User: The target is a polymerase nucleotidyl transferase domain-containing protein: MKVDLTSLMAELKEGLQTLYGDRLKGLYLFGSYARHEADEESDVDVLVVLDRVDNYSQEIDRTGQMVSVLSLEHGVTISRVFATEQRWLEDQTMFFLNVREEAVPV

The starting design is a 63-residue minibinder: MKKLEELSREERKKLFKKFPKITEYFKKKRIDGLTEDDMVEISEAFLDSPKFKELMKEILKSV

Predicted starting complex, target first:
């Protein structure tokens, strides 16, 4: 069964906006779905850009239930990477260079 | 057998350094060029990924 990315991304953005409010600075699809190379086993990879990330594990935990519900409803695994707005804008590591090149804004 | 979630951050760093297959998994996803600290943090995004879980299960059996 094909994943409806448009619906999934809209629901994910709404959930993150509820959890984070003004802290949410961006949401981007990256990885194989953004590159149009995904298969049925591919994760939906998203970058969640926040104003601050003091404790990475805390942000994983905070979003866990909402992400799990969406994953079950849409039949896909969602992998969420967190980064600060400063890092998203300025970081020159290969990962961030690649993500900025391929990312699709949600 | 120890699970990935039970390891401290320092234990995870040692594991990732010892087993290049973990770095290779992320490199295939174009997640490359990160520091060891960033790699350990970002890996938490993939704890539910079936392929990552299978890889880590095999690695942890070997230690």

Where does it sit?

Model: The binder's third helix lies against target Tyr56, Ser57, Ile60 and the strand from Ser79 to Val81, while the preceding loop meets target Phe95. Around these, salt bridges reach target Asp43, Asp45, Arg87, Glu41 and Glu102. Every structure and outcome here is computed from a model's assessment of the interface, not measured.

User: The first step combines Asp32Thr and Ala45Ser. Binder Asp32 shares a backbone hydrogen bond with target Phe95, and Ala45 rests against target Arg80 and Val81. What happens?

Model: The pair is strongly favored by the calculation and becomes the incumbent, the design on which further mutations are made. Thr32 keeps the backbone bond and adds contact with target Met94. Ser45 stays against target Val81 and hydrogen-bonds to Tyr56 and the Arg80 backbone. Elsewhere, binder Pro50 meets target Thr77, and binder Glu44 leaves target Ile60. A small hydroxyl plausibly satisfies polar groups in a tight space, but neither mutation can be credited alone.

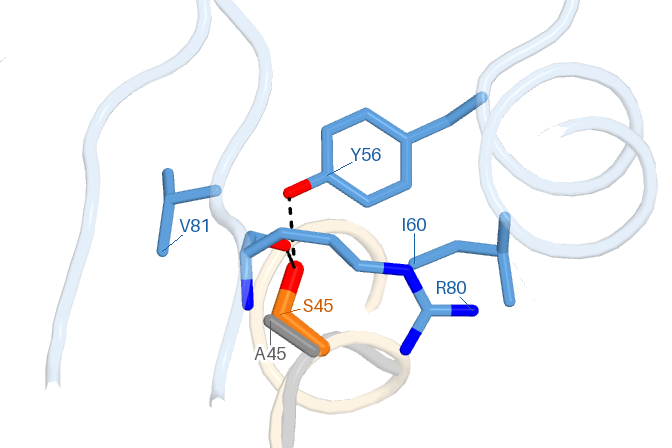
Ala45Ser, with the old side chain gray, the new one orange, and target Tyr56, Ile60, Arg80 and Val81 blue. Dashes in these pictures mark polar contacts in a single prediction; the text counts only contacts that most of the models share.

User: What about Ile42Trp with Lys51His? Binder Ile42 touches target Tyr56 and Val81, and Lys51 forms a salt bridge with target Glu41.

Model: The calculation strongly disfavors them. Trp42 adds contacts with target Phe95 and Phe96, but His51 only grazes target Glu41, and binder Arg30 loses its hold on target Asn98. Either the bulky ring or the missing salt bridge could be responsible.

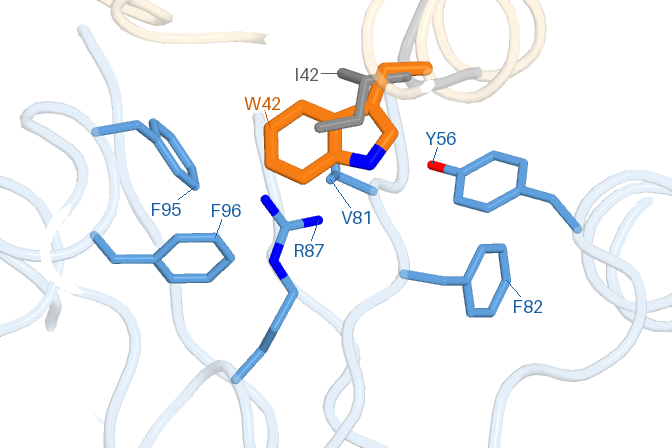
Ile42Trp among target Tyr56, Val81, Phe95 and Phe96.

User: Binder Arg30 pairs with target Glu101 and Glu102, hydrogen-bonds to Asn98 and lies against Arg35. How does Arg30Gly fare?

Model: It is disfavored. Gly30 merely brushes target Phe95 and Asn98. Arginine's salt bridges and hydrogen bonds apparently outweigh any repulsion from target Arg35, and glycine may also loosen the loop.

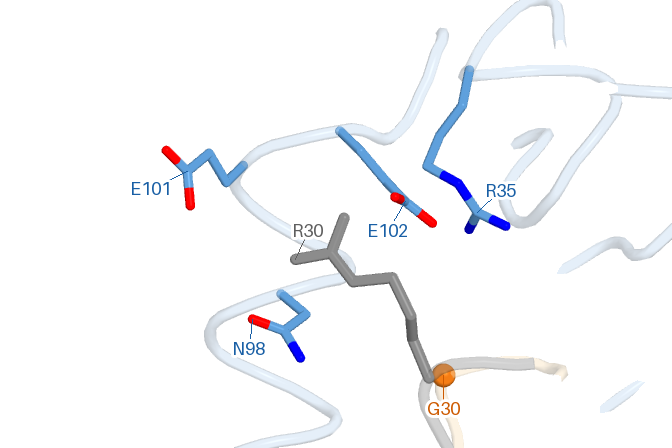
Arg30Gly with target Arg35, Asn98, Glu101 and Glu102.

User: And Asp38Tyr? Binder Asp38, in the third helix, makes a salt bridge with target Arg87.

Model: This step is heavily disfavored, and the binder can no longer be placed with confidence. Losing the negative charge opposite the arginine is a likely cause, though the ring's bulk may contribute.

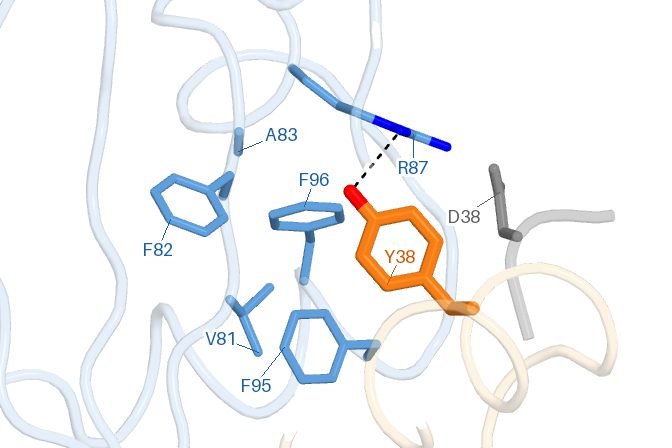
Asp38Tyr near target Arg87, Phe95 and Phe96.

User: Along that helix, binder Phe46 lies on target Ser79 and Val81. What does Phe46Tyr do?

Model: It comes out about level, so phenylalanine stays. Tyr46 keeps both contacts and also touches and hydrogen-bonds to target Asp45. That bond may only repay the cost of stripping water from the two polar groups.

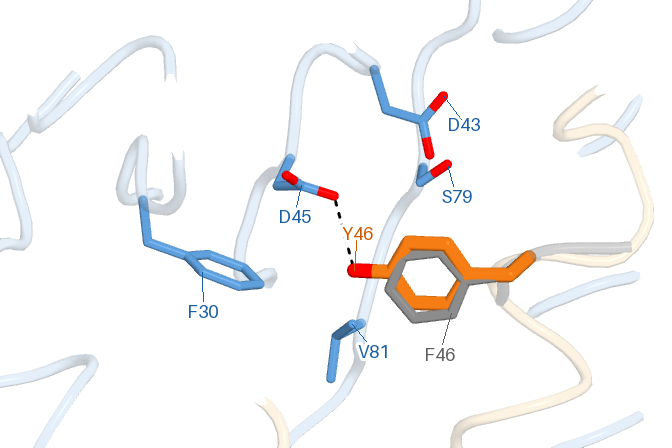
Phe46Tyr beside target Asp45, Ser79 and Val81.

User: Next come Lys29Arg and Ser49Asp. Binder Lys29, in the second helix, bridges to target Asp43 and Asp45, while Ser49, in a binder loop, hydrogen-bonds to that same Asp43.

Model: Together they are strongly disfavored by the calculation, with no reliable arrangement of the complex. Asp49 would replace a hydrogen-bond donor with a negative charge beside target Asp43, which suggests repulsion, but this step cannot separate the mutations.

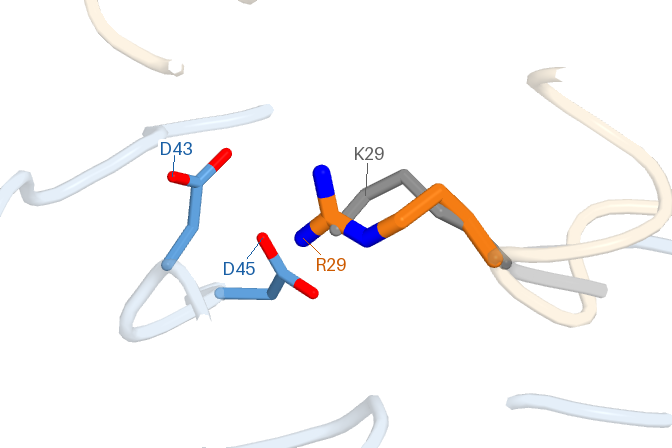
Lys29Arg, laid onto the earlier design's pose, with target Asp43 and Asp45.

User: The binder's own Glu41, in the third helix, leans on target Tyr56. What comes of Glu41Asp?

Model: The calculation favors it, and it joins the incumbent. Asp41 still touches target Tyr56. Binder Glu44 trades target Tyr56 for Ile60, and binder Thr32 leaves target Met94. The shorter side chain may fit more comfortably while keeping its charge, though the contacts offer no firm explanation.

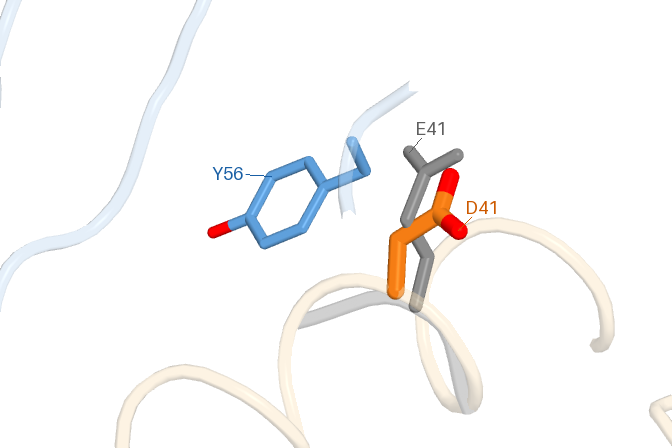
Glu41Asp against target Tyr56.

User: What if Phe46Tyr is made on this incumbent, where Phe46 still contacts target Ser79 and Val81?

Model: Again the calculation has no real preference, and the incumbent stands. The hydrogen bond to target Asp45 reappears, while binder Glu44 loses target Ile60. An extra hydrogen bond need not strengthen predicted binding.

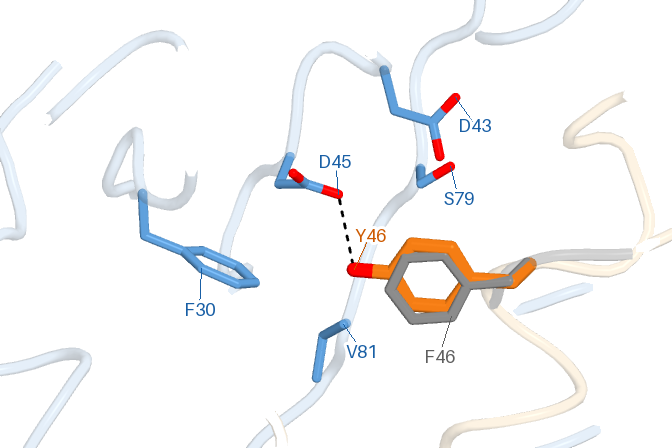
Phe46Tyr with target Phe30, Asp43, Asp45, Ser79 and Val81.

User: Binder Tyr25, in the second helix, only skims target Asp43. How about Tyr25Phe?

Model: The result is essentially unchanged, so tyrosine remains. Phe25 has no consistent contact with the target, and the hydroxyl seems to contribute little.

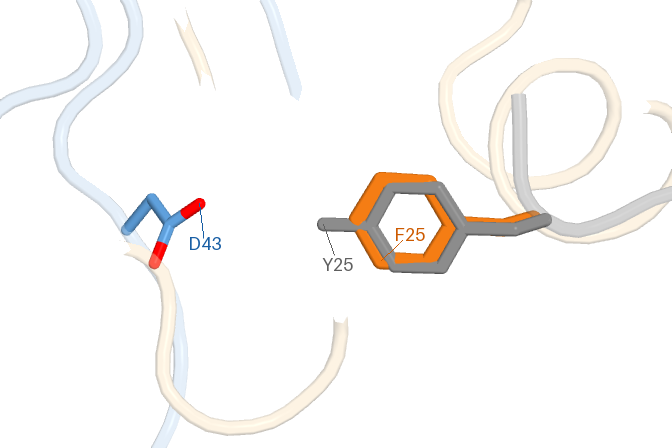
Tyr25Phe near target Asp43.

User: Binder Glu44 touches target Ser57 and Ile60 and hydrogen-bonds to the serine. What happens with Glu44Ile?

Model: It is disfavored by the calculation. Ile44 touches both residues, but its side chain cannot make the hydrogen bond, which suggests that this part of the target helix prefers a polar partner.

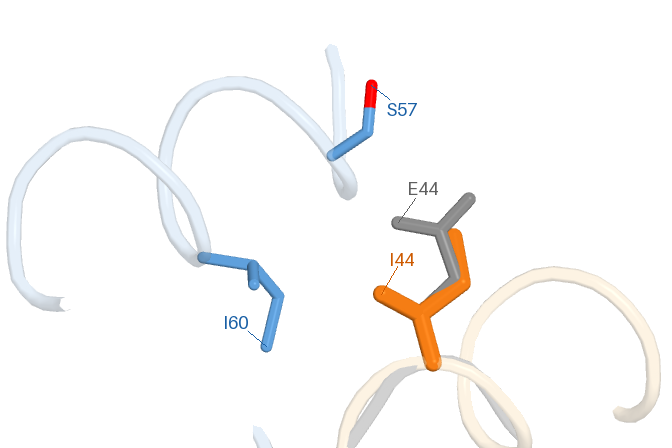
Glu44Ile beside target Ser57 and Ile60.

User: Now take Asp38Trp with Asp41Val. Binder Asp38 pairs with target Arg87, and Asp41 rests on target Tyr56.

Model: The combination is disfavored by a wide margin and leaves the binder's placement uncertain. As with tyrosine at binder position 38, a large ring replaces the salt-bridging acid. That could suffice, but valine's share is unknown.

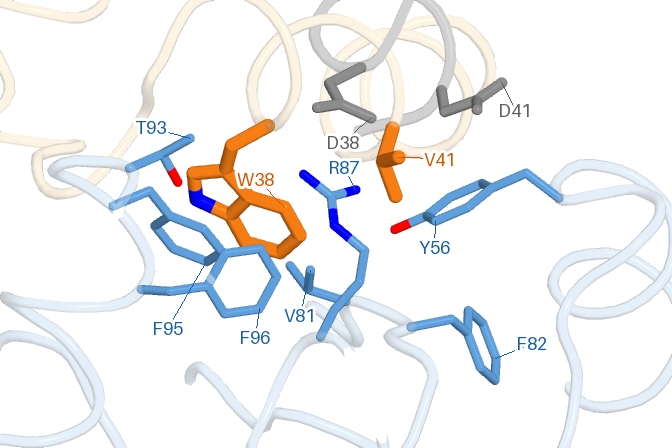
Asp38Trp and Asp41Val, laid onto the earlier design's pose, with target Tyr56, Arg87, Phe95 and Phe96.

User: Leu4, in a loop near the binder's amino terminus, makes no lasting target contact. What about Leu4Tyr?

Model: This mutation is favored and enters the incumbent. Tyr4 has no lasting target contact either, yet binder Thr32 regains target Met94, and binder Leu34 gains target Thr93 and Phe96. The effect may be indirect, through how the binder settles, but the contacts do not show how.

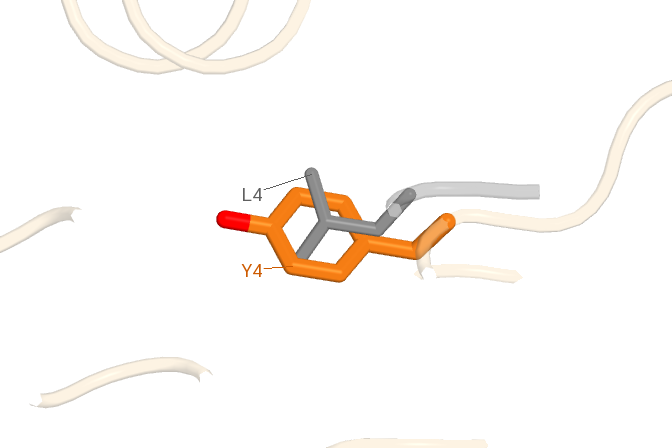
Leu4Tyr, with no target residue close enough to draw.

User: How do Asp38Pro and Pro50Glu fare together? Binder Asp38 bridges to target Arg87, and Pro50, in the fourth helix, touches target Thr77.

Model: The calculation strongly disfavors them and gives no dependable pose. Proline removes the charge at position 38 and may disturb the helix, while Glu50 may give up the Thr77 contact. Their effects cannot be told apart.

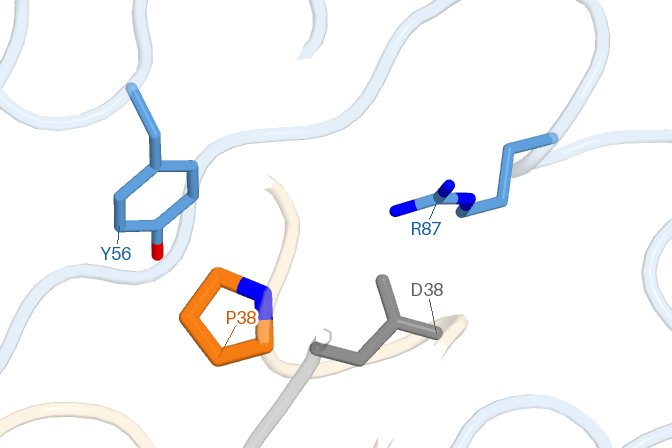
Asp38Pro with target Tyr56 and Arg87.

User: And Asp41Ile, where the binder's aspartate sits against target Tyr56?

Model: That is disfavored. Ile41 still meets Tyr56, but binder Glu44 stops packing against target Ser57 and Ile60. New contacts from binder Arg9, Arg30 and Lys51, to target Ser57, Asn98 and Glu41 respectively, do not compensate. A branched hydrophobic side chain may seat this helix less well than a short acid.

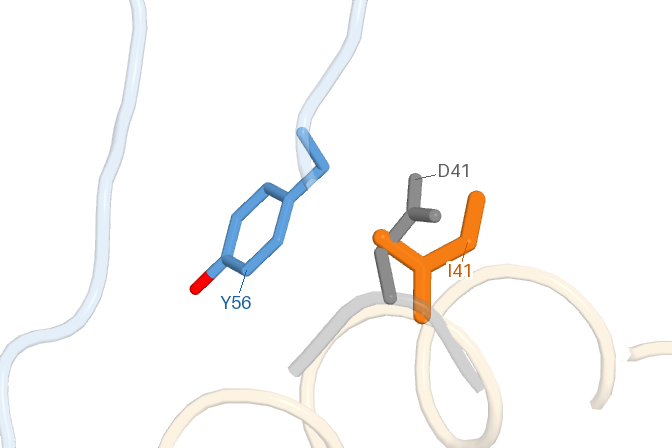
Asp41Ile against target Tyr56.

User: Binder Leu34 nestles among target Thr93, Phe95 and Phe96. What does Leu34Gly do?

Model: It is sharply disfavored, with no trustworthy placement of the binder. Leucine probably anchors its loop on this aromatic patch, whereas glycine removes the hydrophobic side chain and adds flexibility.

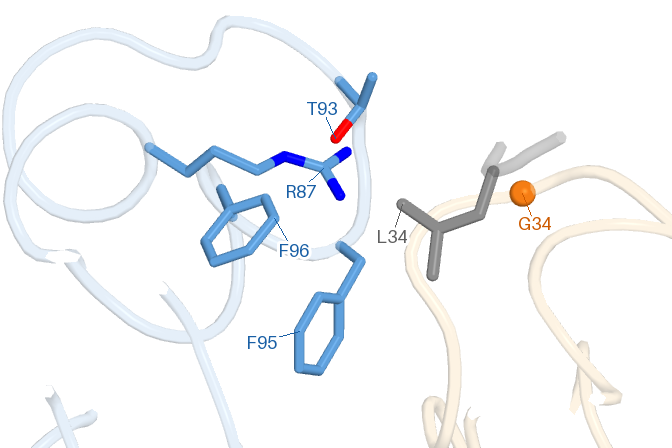
Leu34Gly, laid onto the earlier design's pose, with target Arg87, Thr93, Phe95 and Phe96.

User: What about Lys29Arg by itself? Binder Lys29 still pairs with target Asp43 and Asp45.

Model: It is neither favored nor disfavored, so lysine stays. Arg29 keeps both salt bridges and lies against Asp43, while binder Arg30 gains a hydrogen bond to target Asn98. Either positive side chain seems to serve. This points to Ser49Asp as the trouble in the earlier pair, although the incumbent has since changed.

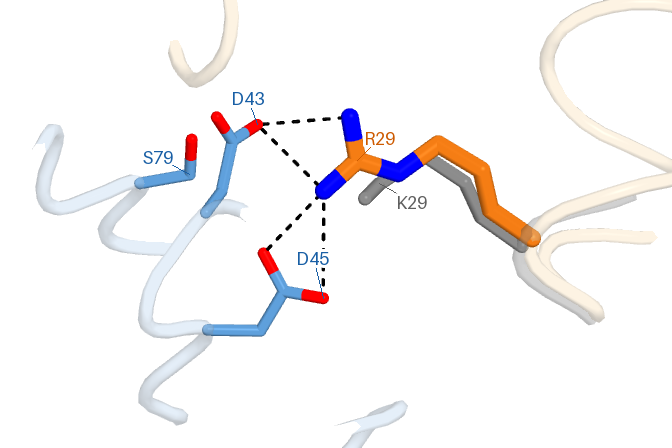
Lys29Arg with target Asp43, Asp45 and Ser79.

User: Which design leads overall?

Model: The incumbent carrying Leu4Tyr, Asp32Thr, Glu41Asp and Ala45Ser. It is strongly favored over the start, and its interface is predicted with confidence.

Its sequence is: MKKYEELSREERKKLFKKFPKITEYFKKKRITGLTEDDMVDISESFLDSPKFKELMKEILKSV

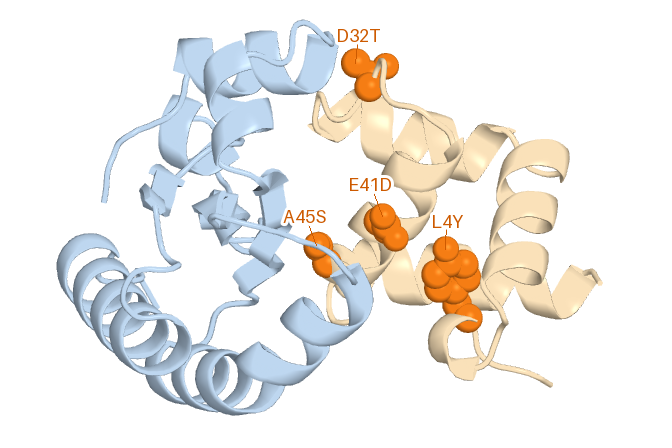
The whole final complex, with the target pale blue, the binder pale orange, and side chains that differ from the start as orange spheres.

User: What does this target want from a binder?

Model: The predictions favor hydrophobic packing surrounded by matched charges. Binder Leu34 covers the target's Phe95 and Phe96 patch, with Ile42 and an aromatic ring at binder position 46 on target Val81. The preferred binder charges are Asp38 facing target Arg87, lysine or arginine at 29 facing target Asp43 and Asp45, and Arg30 reaching target Glu102.

Near target Tyr56 and Ser57, they favor a short acid at binder position 41 and a hydrogen-bonding glutamate at 44. Binder Thr32 and Ser45 are supported as a pair, and Tyr4 seems to help indirectly.

They argue against glycine at binder positions 30 and 34, isoleucine at 41 or 44, and losing the acid at 38. Less certainly, since the evidence comes from paired mutations, they discourage an acid at 49 beside target Asp43, and tryptophan at 42 combined with histidine at 51.